Interviewer: The target is a DUF5611 domain-containing protein from Cuniculiplasma: MREYPVKKGYKTDVSTVMEKVGKFAKDAKANGEIITFTLPGLKKVDVECGKKNLFISTETDETYKEPMNSIKIFNNLLLELTGFDSKERKKRFSKL

The starting nanobody, numbered sequentially, is: EVQLVESGGGLVQAGGSLRLSCVASGIWSLDLGLAWYRQPPGNERDWVATIMEDLIYYADSVKGRFTVSRDNAKNTLYLQMNSLEPEDTATYYCWDIHEEIWGQGTLVTVSS

Predicted starting complex, target first:
């Protein structure tokens, strides 16, 4: 699972995250602190709701023909969940 | 500022292998959305492969022959090209999805 920091003022409780995921996926199901769903090009997405951060794993659908669309949707999901766009995530995760 | 530099192109016989490199400067995380594209002579750029975070996709024409990988310590994306065919002849470009920036390209020529 990959750790995703969230912006100040963003909540990471299951109820809040589930509502946001519902904007992107109608098949979302919660089991404890983990929300599982699919997206175009991703046959499994698990979001674990931590205390301050989210933990996300994905399983790629290798048969999907529009990988740039999958990337766009996943980035929009992350923006909704974390408040950071992809450029900001790069900036915050840049370490040497 | 993001800069992308491709290298590793050259002349290779059909059935051979090459490894291309894309070095990204000014960006430190390998969770970059990077893609490989190629432009055959006289044709438009075609998508080859994409890597973003844990998401990896390949075009059908290269699946099973090409592999993307990355080296976090070197801030480098690789394209391992095996079982090369003359139809793989192209200029190969690295592309940053987030910055929408192209590298300058590296030429791969596959002779029959």
């Amino acid at each position: 699972m990959r750790e995703y920091p969230v912006k100040k003022g963003y909540k990471t409780d299951v109820s809040t995250v589930m509502e946001k995921v519902g904007k992107f996926a109608k098949d979302a199901k919660a089991n404890g602190e983990i929300i599982t769903f699919t997206l175009p090009g991703l046959k499994k997405v698990d979001v674990e709701c931590g205390k301050k951060n989210l933990f996300i794993s994905t399983e790629t659908d290798e048969t999907y023909k529009e990988p740039m669309n999958s990337i766009k949707i996943f980035n929009n999901l992350l923006l909704e969940l974390t408040g950071f766009d992809s450029k900001e995530r790069k900036k915050r995760f840049s370490k040497l | 500022e993001v800069q992308l530099v491709e290298s590793g192109g050259g002349l290779v016989q059909a059935g051979g292998s090459l490894r291309l490199s894309c070095v990204a400067s000014g960006i430190w995380s390998l969770d970059l959305g990077l893609a490989w594209y190629r432009q055959p002579p006289g044709n438009e750029r075609d998508w080859v492969a994409t890597i973003m975070e844990d998401l990896i996709y390949y075009a059908d024409s290269v699946k099973g022959r090409f592999t993307v990988s990355r080296d976090n310590a070197k801030n480098t994306l690789y394209l391992q090209m095996n079982s090369l065919e003359p139809e793989d002849t192209a200029t190969y470009y690295c592309w940053d999805i987030h910055e929408e920036i192209w590298g300058q390209g590296t030429l791969v020529t596959v002779s029959s």

Designer: All structures and binding effects here are predictions, with nothing measured.

Interviewer: Does mutating the binder's isoleucine 56 to serine, in CDR2, make it bind less or more avidly?

Designer: Less avidly, by prediction. Neither this variant nor the starting design, which remains the parent, has a reliable pose, so contacts cannot explain it.

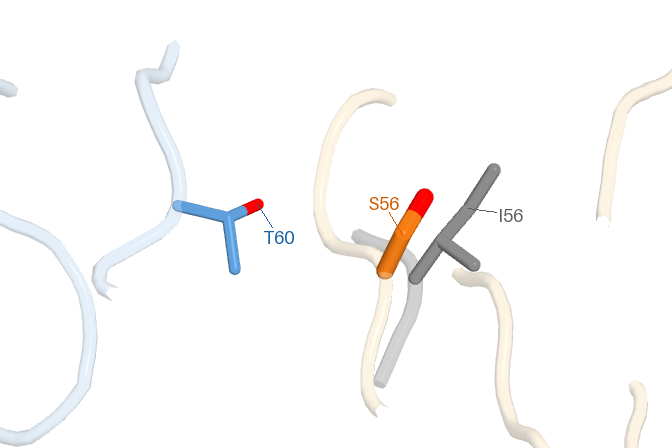
Isoleucine 56 to serine near target Thr60, with old side chains gray, new ones orange and target residues blue. Dashes in these pictures mark polar contacts in a single prediction; a bond that most other predictions lack is treated as absent in the text.

Interviewer: What is the expected effect of isoleucine 27 to valine with serine 29 to tryptophan, in CDR1?

Designer: They are expected to diminish binding. Again there is no trustworthy interface to interpret.

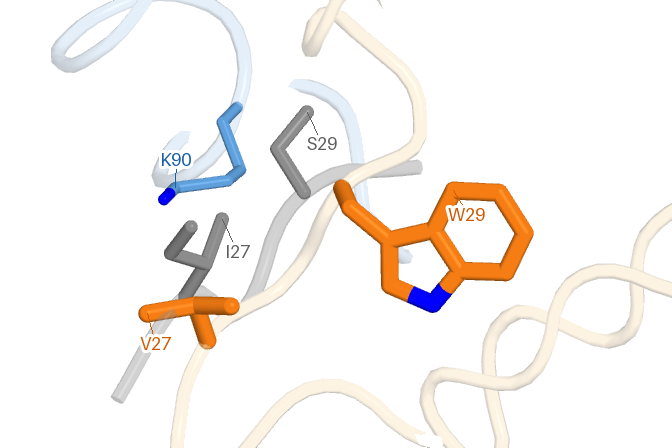
Isoleucine 27 to valine and serine 29 to tryptophan, overlaid near target Lys90.

Interviewer: With serine 29 to asparagine, leucine 32 to phenylalanine and, in CDR3, aspartate 96 to threonine, would binding get stronger?

Designer: No, it is predicted to weaken. The placement stays uncertain, and the starting design is still the parent.

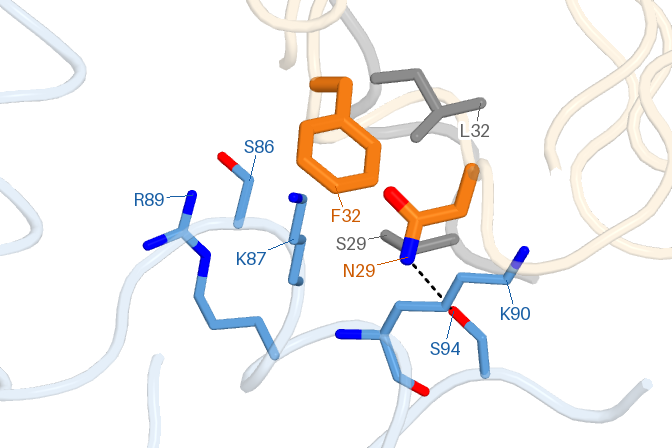
Serine 29 to asparagine and leucine 32 to phenylalanine, overlaid near target Arg89 and Lys90.

Interviewer: Is glutamate 53 to aspartate, in CDR2, likely to gain or lose affinity?

Designer: It is predicted to gain a great deal, and becomes the parent. A credible pose appears, with Asp53 lying against the target's Arg2 and Tyr4 and hydrogen bonding to that tyrosine. The charge is unchanged, so the shorter side chain probably positions the carboxylate better.

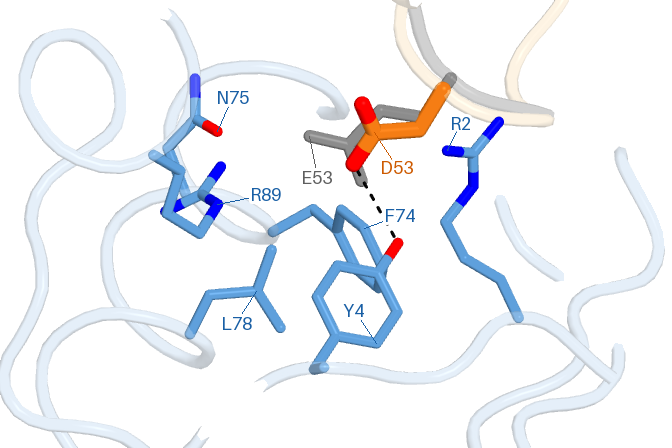
Glutamate 53 to aspartate near target Arg2, Tyr4 and Phe74.

Interviewer: Would leucine 32 to tyrosine, aspartate 54 to methionine and tyrosine 57 to phenylalanine make binding worse or better?

Designer: Worse, in the prediction. Binder position 32 still touches target Lys90. Met54 trades a salt bridge to target Arg2 for contact with Arg2 and the strand from Ile56 to Thr58. Phe57 loses a hydrogen bond to the target's Gly41 backbone and contact with its Ile71. No single mutation can be blamed.

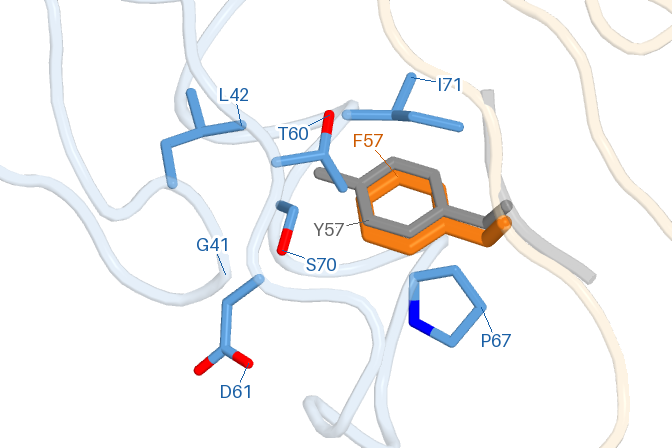
Tyrosine 57 to phenylalanine near target Gly41 and Ile71.

Interviewer: Does tyrosine 57 to phenylalanine alone bind less or more avidly?

Designer: About equally, by prediction, so the parent stays. The ring keeps its seat against target Thr60, Pro67, Ser70 and Ile71. The bond to Gly41 goes, as does binder Asp54's salt bridge, suggesting that neither is essential.

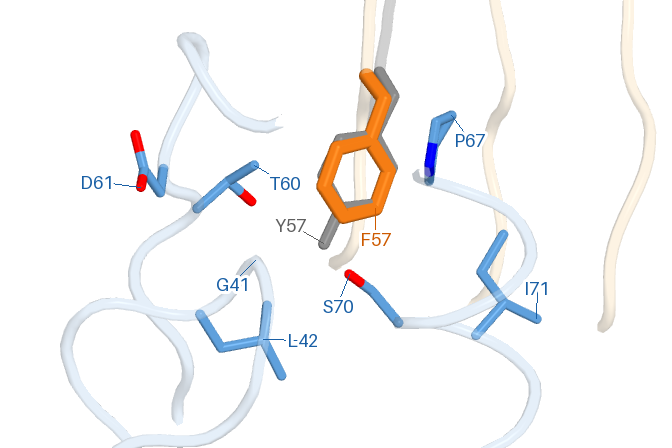
Tyrosine 57 to phenylalanine near target Thr60, Pro67, Ser70 and Ile71.

Interviewer: What should we expect from isoleucine 27 to leucine, aspartate 31 to proline and isoleucine 56 to leucine?

Designer: Greatly diminished predicted binding, with no dependable pose. Both isoleucines only graze the target in the parent, whereas Asp31 pairs with its Arg2. Proline removes that charge and restricts the backbone, making it a plausible culprit.

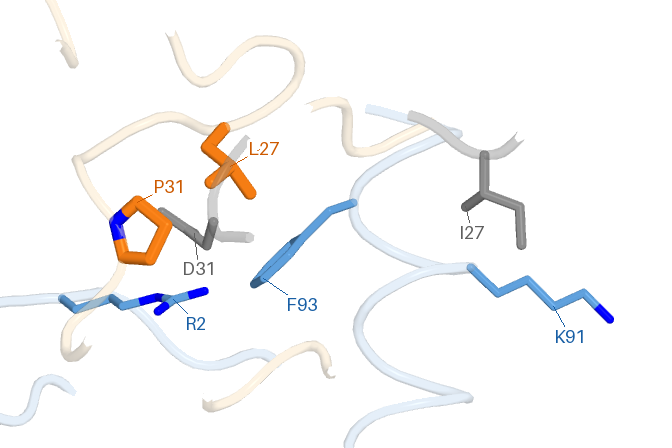
Aspartate 31 to proline and isoleucine 27 to leucine near target Arg2 and Lys91.

Interviewer: With tyrosine 57 to isoleucine, would binding get stronger?

Designer: No, it is predicted to weaken sharply, and the pose becomes unreliable. Since phenylalanine is tolerated, the patch around target Pro67 and Ile71 seems to need a flat ring, which a branched aliphatic side chain cannot mimic.

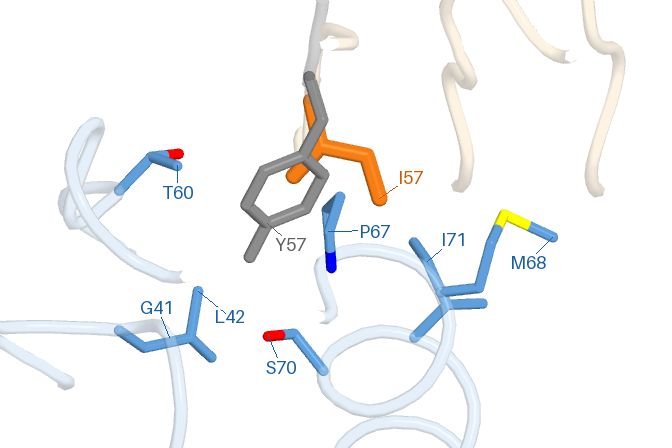
Tyrosine 57 to isoleucine near target Pro67 and Ile71.

Interviewer: Are leucine 30 to tyrosine, aspartate 54 to leucine and leucine 55 to serine likely to gain or lose affinity?

Designer: Likely to lose a lot, with the modelled pose in doubt. The parent's Leu30 has no steady contact and its Asp54 pairs with target Arg2. Its Leu55 nestles among target Leu42, Thr58, Ile71 and Phe74, a largely greasy site that small, polar serine probably cannot fill.

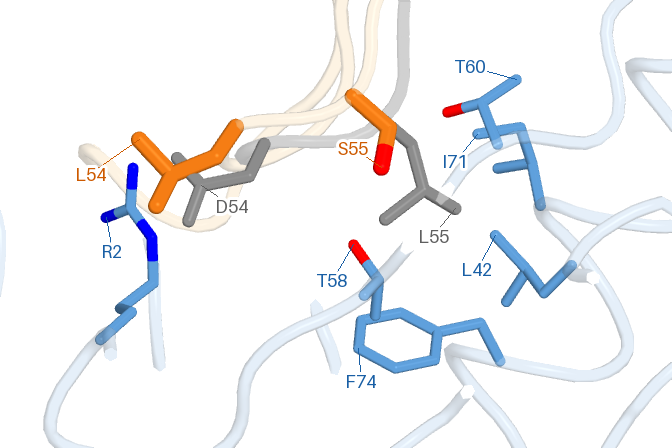
Leucine 55 to serine and aspartate 54 to leucine, overlaid near target Arg2, Leu42 and Phe74.

Interviewer: Would aspartate 54 to isoleucine with tyrosine 57 to phenylalanine be worse or better?

Designer: Better, as predicted, and this becomes the parent. Ile54 gives up the salt bridge but covers target Arg2, Ile56, Ser57, Thr58 and Phe74, while Phe57 keeps its ring contacts. Phe57 alone is neutral, which points to Ile54, presumably through burial of nonpolar surface.

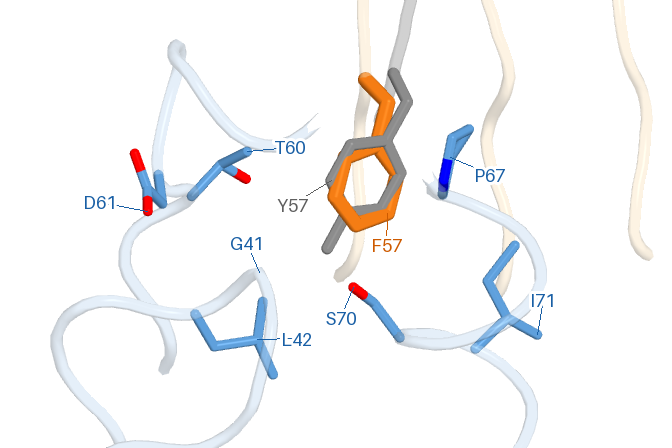
Tyrosine 57 to phenylalanine near target Thr60, Pro67 and Ile71.

Interviewer: With methionine 52 to arginine, isoleucine 54 to proline and glutamate 99 to aspartate, is binding less or more avid?

Designer: Far less avid, by prediction, and without a convincing pose. Arginine puts a charge where Met52 meets target Ile71, and proline may disrupt Ile54's broad contact. Glu99 only brushes target Lys90, so its shortening seems less suspect.

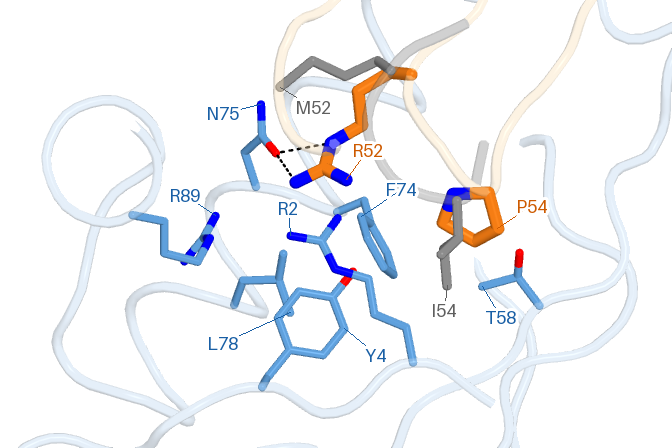
Methionine 52 to arginine and isoleucine 54 to proline near target Arg2, Thr58 and Phe74.

Interviewer: What is the expected effect of aspartate 31 to glycine with isoleucine 56 to arginine?

Designer: They are expected to diminish binding. Gly31 forfeits salt bridges to target Arg2 and Arg89, while Arg56 preserves a backbone hydrogen bond to target Thr60. Stripping the side chain from position 31 is the likelier cost.

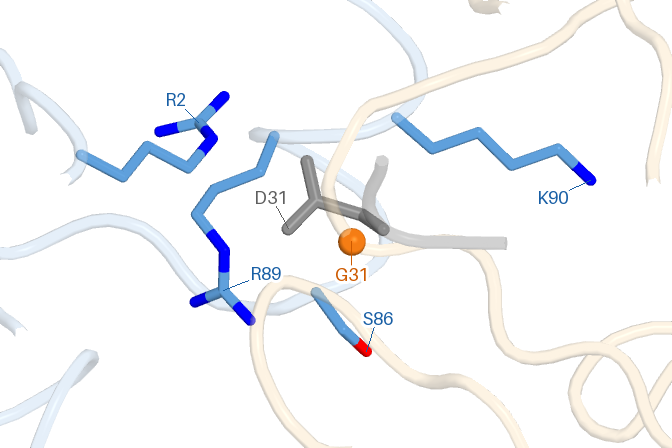
Aspartate 31 to glycine near target Arg2, Arg89 and Lys90.

Interviewer: With isoleucine 27 to valine, aspartate 31 to glutamine and aspartate 53 to glutamine, would binding get stronger?

Designer: No, it is predicted to weaken greatly, leaving no secure pose. The parent's Ile27 is peripheral, but both aspartates form salt bridges with target Arg2. Glutamine neutralizes them and lengthens position 53, where glutamate already fares poorly.

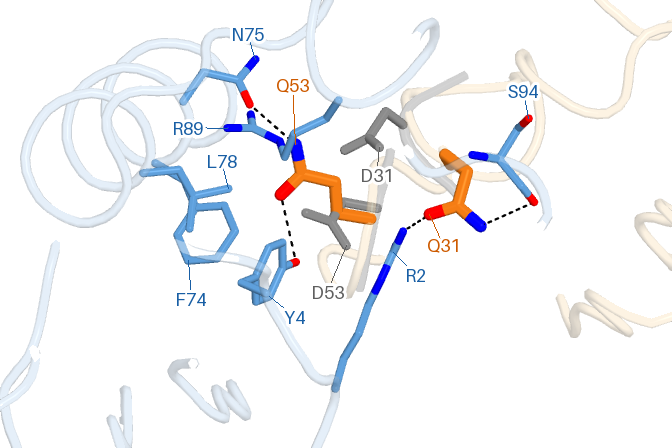
Aspartates 31 and 53 to glutamine near target Arg2, Tyr4 and Arg89.

Interviewer: Are glycine 33 to aspartate, methionine 52 to tyrosine and isoleucine 56 to arginine likely to gain or lose affinity?

Designer: Likely to gain, by prediction, and all three are carried forward. Asp33 forms a salt bridge with target Lys90, where glycine had no steady contact. Tyr52 keeps the contact with target Ile71, reaches Lys90 and hydrogen bonds to Asn75. Arg56 retains the backbone bond. Their individual shares are unresolved.

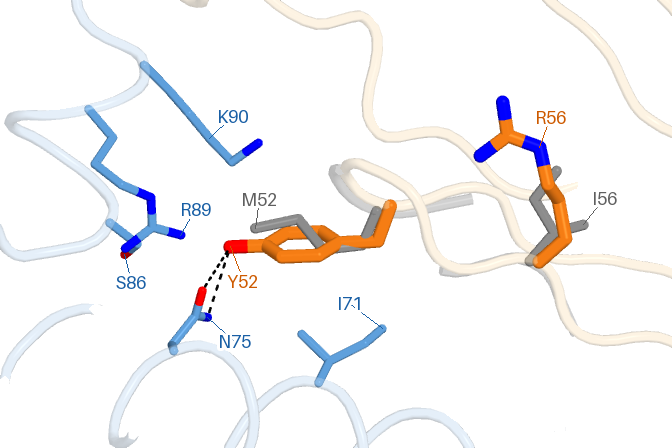
Methionine 52 to tyrosine and isoleucine 56 to arginine, with target Ile71, Asn75 and Lys90.

Interviewer: Would tyrosine 52 to phenylalanine, arginine 56 to histidine and phenylalanine 57 to tyrosine be worse or better?

Designer: Much worse, in the prediction. Phe52 loses the hydrogen bond to target Asn75 and contact with Lys90, and His56 loses the backbone bond to target Thr60. Tyr57 adds bonds to target Gly41 and Ser70, which apparently cannot compensate.

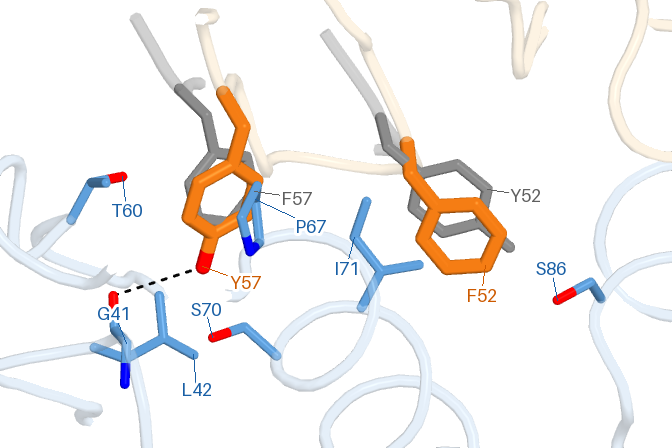
Phenylalanine 57 to tyrosine and tyrosine 52 to phenylalanine near target Gly41, Ser70 and Ile71.

Interviewer: With aspartate 31 to tyrosine, leucine 34 to valine and histidine 98 to aspartate, is binding less or more avid?

Designer: More avid, by prediction, making this the parent. Tyr31 replaces salt bridges to target Arg2 and Lys90 with a hydrogen bond to Arg2 and packing against Lys90 and Leu96. In CDR3, Asp98 turns a simple contact with Lys90 into a salt bridge, perhaps taking over that role. Position 34 has no steady contact either way.

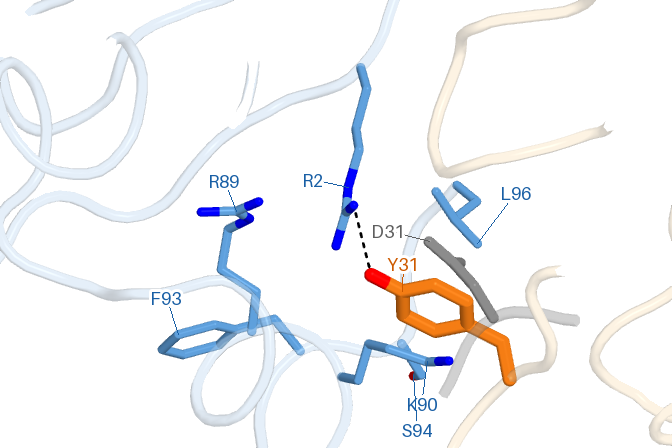
Aspartate 31 to tyrosine near target Arg2, Lys90 and Leu96.

Interviewer: What should we expect from leucine 32 to glycine with isoleucine 54 to leucine?

Designer: Diminished predicted binding. Gly32 loses a slight touch on target Lys90, and neighbouring Leu30 loses its backbone bond to that lysine, perhaps because the loop loosens. Leu54 gains target Tyr4 but drops Phe74. Either mutation could be responsible.

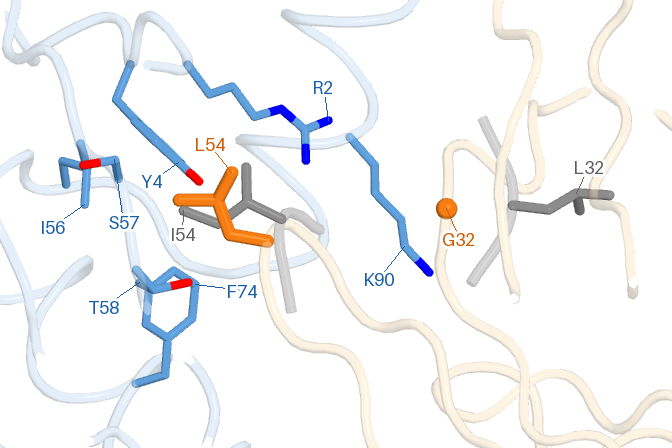
Isoleucine 54 to leucine and leucine 32 to glycine near target Tyr4, Phe74 and Lys90.

Interviewer: With arginine 56 to threonine and phenylalanine 57 to glutamine, would binding get stronger?

Designer: No, it is predicted to weaken greatly. Thr56 keeps the backbone bond. Gln57 touches and hydrogen bonds to target Pro67 but abandons Thr60, Ser70 and Ile71, again suggesting that the ring matters.

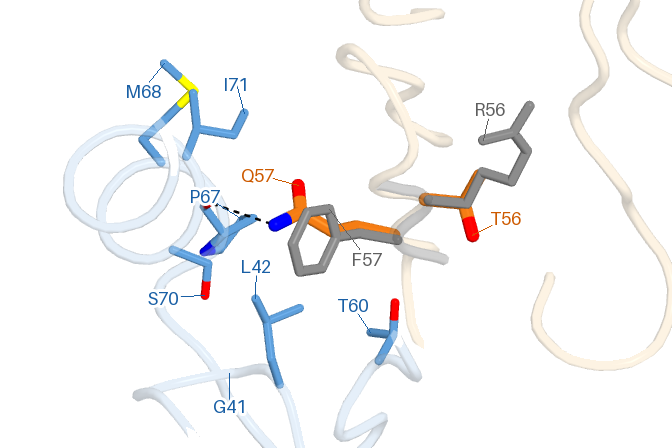
Phenylalanine 57 to glutamine and arginine 56 to threonine near target Thr60, Pro67 and Ile71.

Interviewer: Are aspartate 53 to asparagine, isoleucine 54 to valine and phenylalanine 57 to tryptophan likely to gain or lose affinity?

Designer: Likely to lose heavily, by prediction. Asn53 hydrogen bonds to target Arg2 but loses the salt bridge and its hold on Tyr4 and Phe74. The smaller Val54 scarcely reaches Arg2. Trp57 keeps the ring contacts, so the other two mutations look more costly.

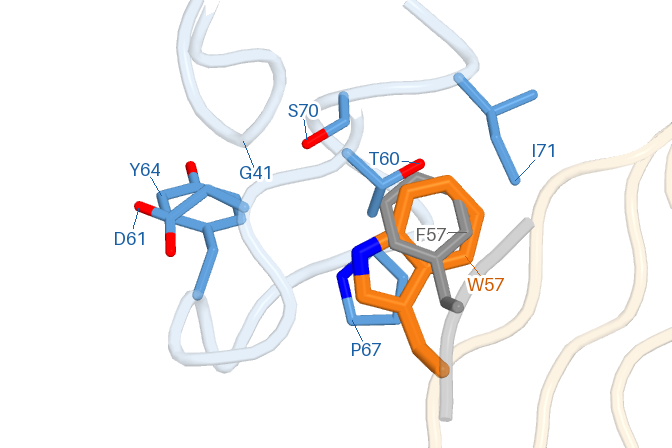
Phenylalanine 57 to tryptophan near target Thr60, Pro67 and Ile71.

Interviewer: Which design is best overall?

Designer: The last parent, with Tyr31, Asp33, Val34, Tyr52, Asp53, Ile54, Arg56, Phe57 and Asp98. It has a confidently modelled interface and is predicted to bind far better than the start: EVQLVESGGGLVQAGGSLRLSCVASGIWSLYLDVAWYRQPPGNERDWVATIYDILRFYADSVKGRFTVSRDNAKNTLYLQMNSLEPEDTATYYCWDIDEEIWGQGTLVTVSS

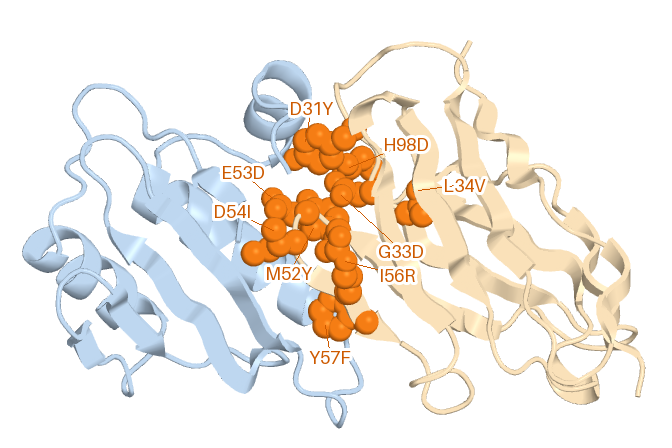
The final complex, target pale blue and binder pale orange, with mutated side chains as orange spheres.

Interviewer: What does this target want from a binder?

Designer: The predictions favor an interface centred on CDR2. They favor a short acid at binder position 53 for target Arg2 and Tyr4, isoleucine at 54 and leucine at 55 around target Phe74, and phenylalanine or tyrosine at 57 against target Pro67 and Ile71. Binder Tyr52 offers a hydroxyl to target Asn75, while position 56 contributes through its backbone. Around target Lys90, they favor binder Leu30's backbone bond, tyrosine at 31 and acids at 33 and 98, though those substitutions only appear in combinations.

They disfavor a longer side chain at 53 and losing the ring at 57. With less certainty, they also argue against neutralizing 53, shrinking 54 or 55, and putting proline at 31 or 54 or glycine at 31 or 32.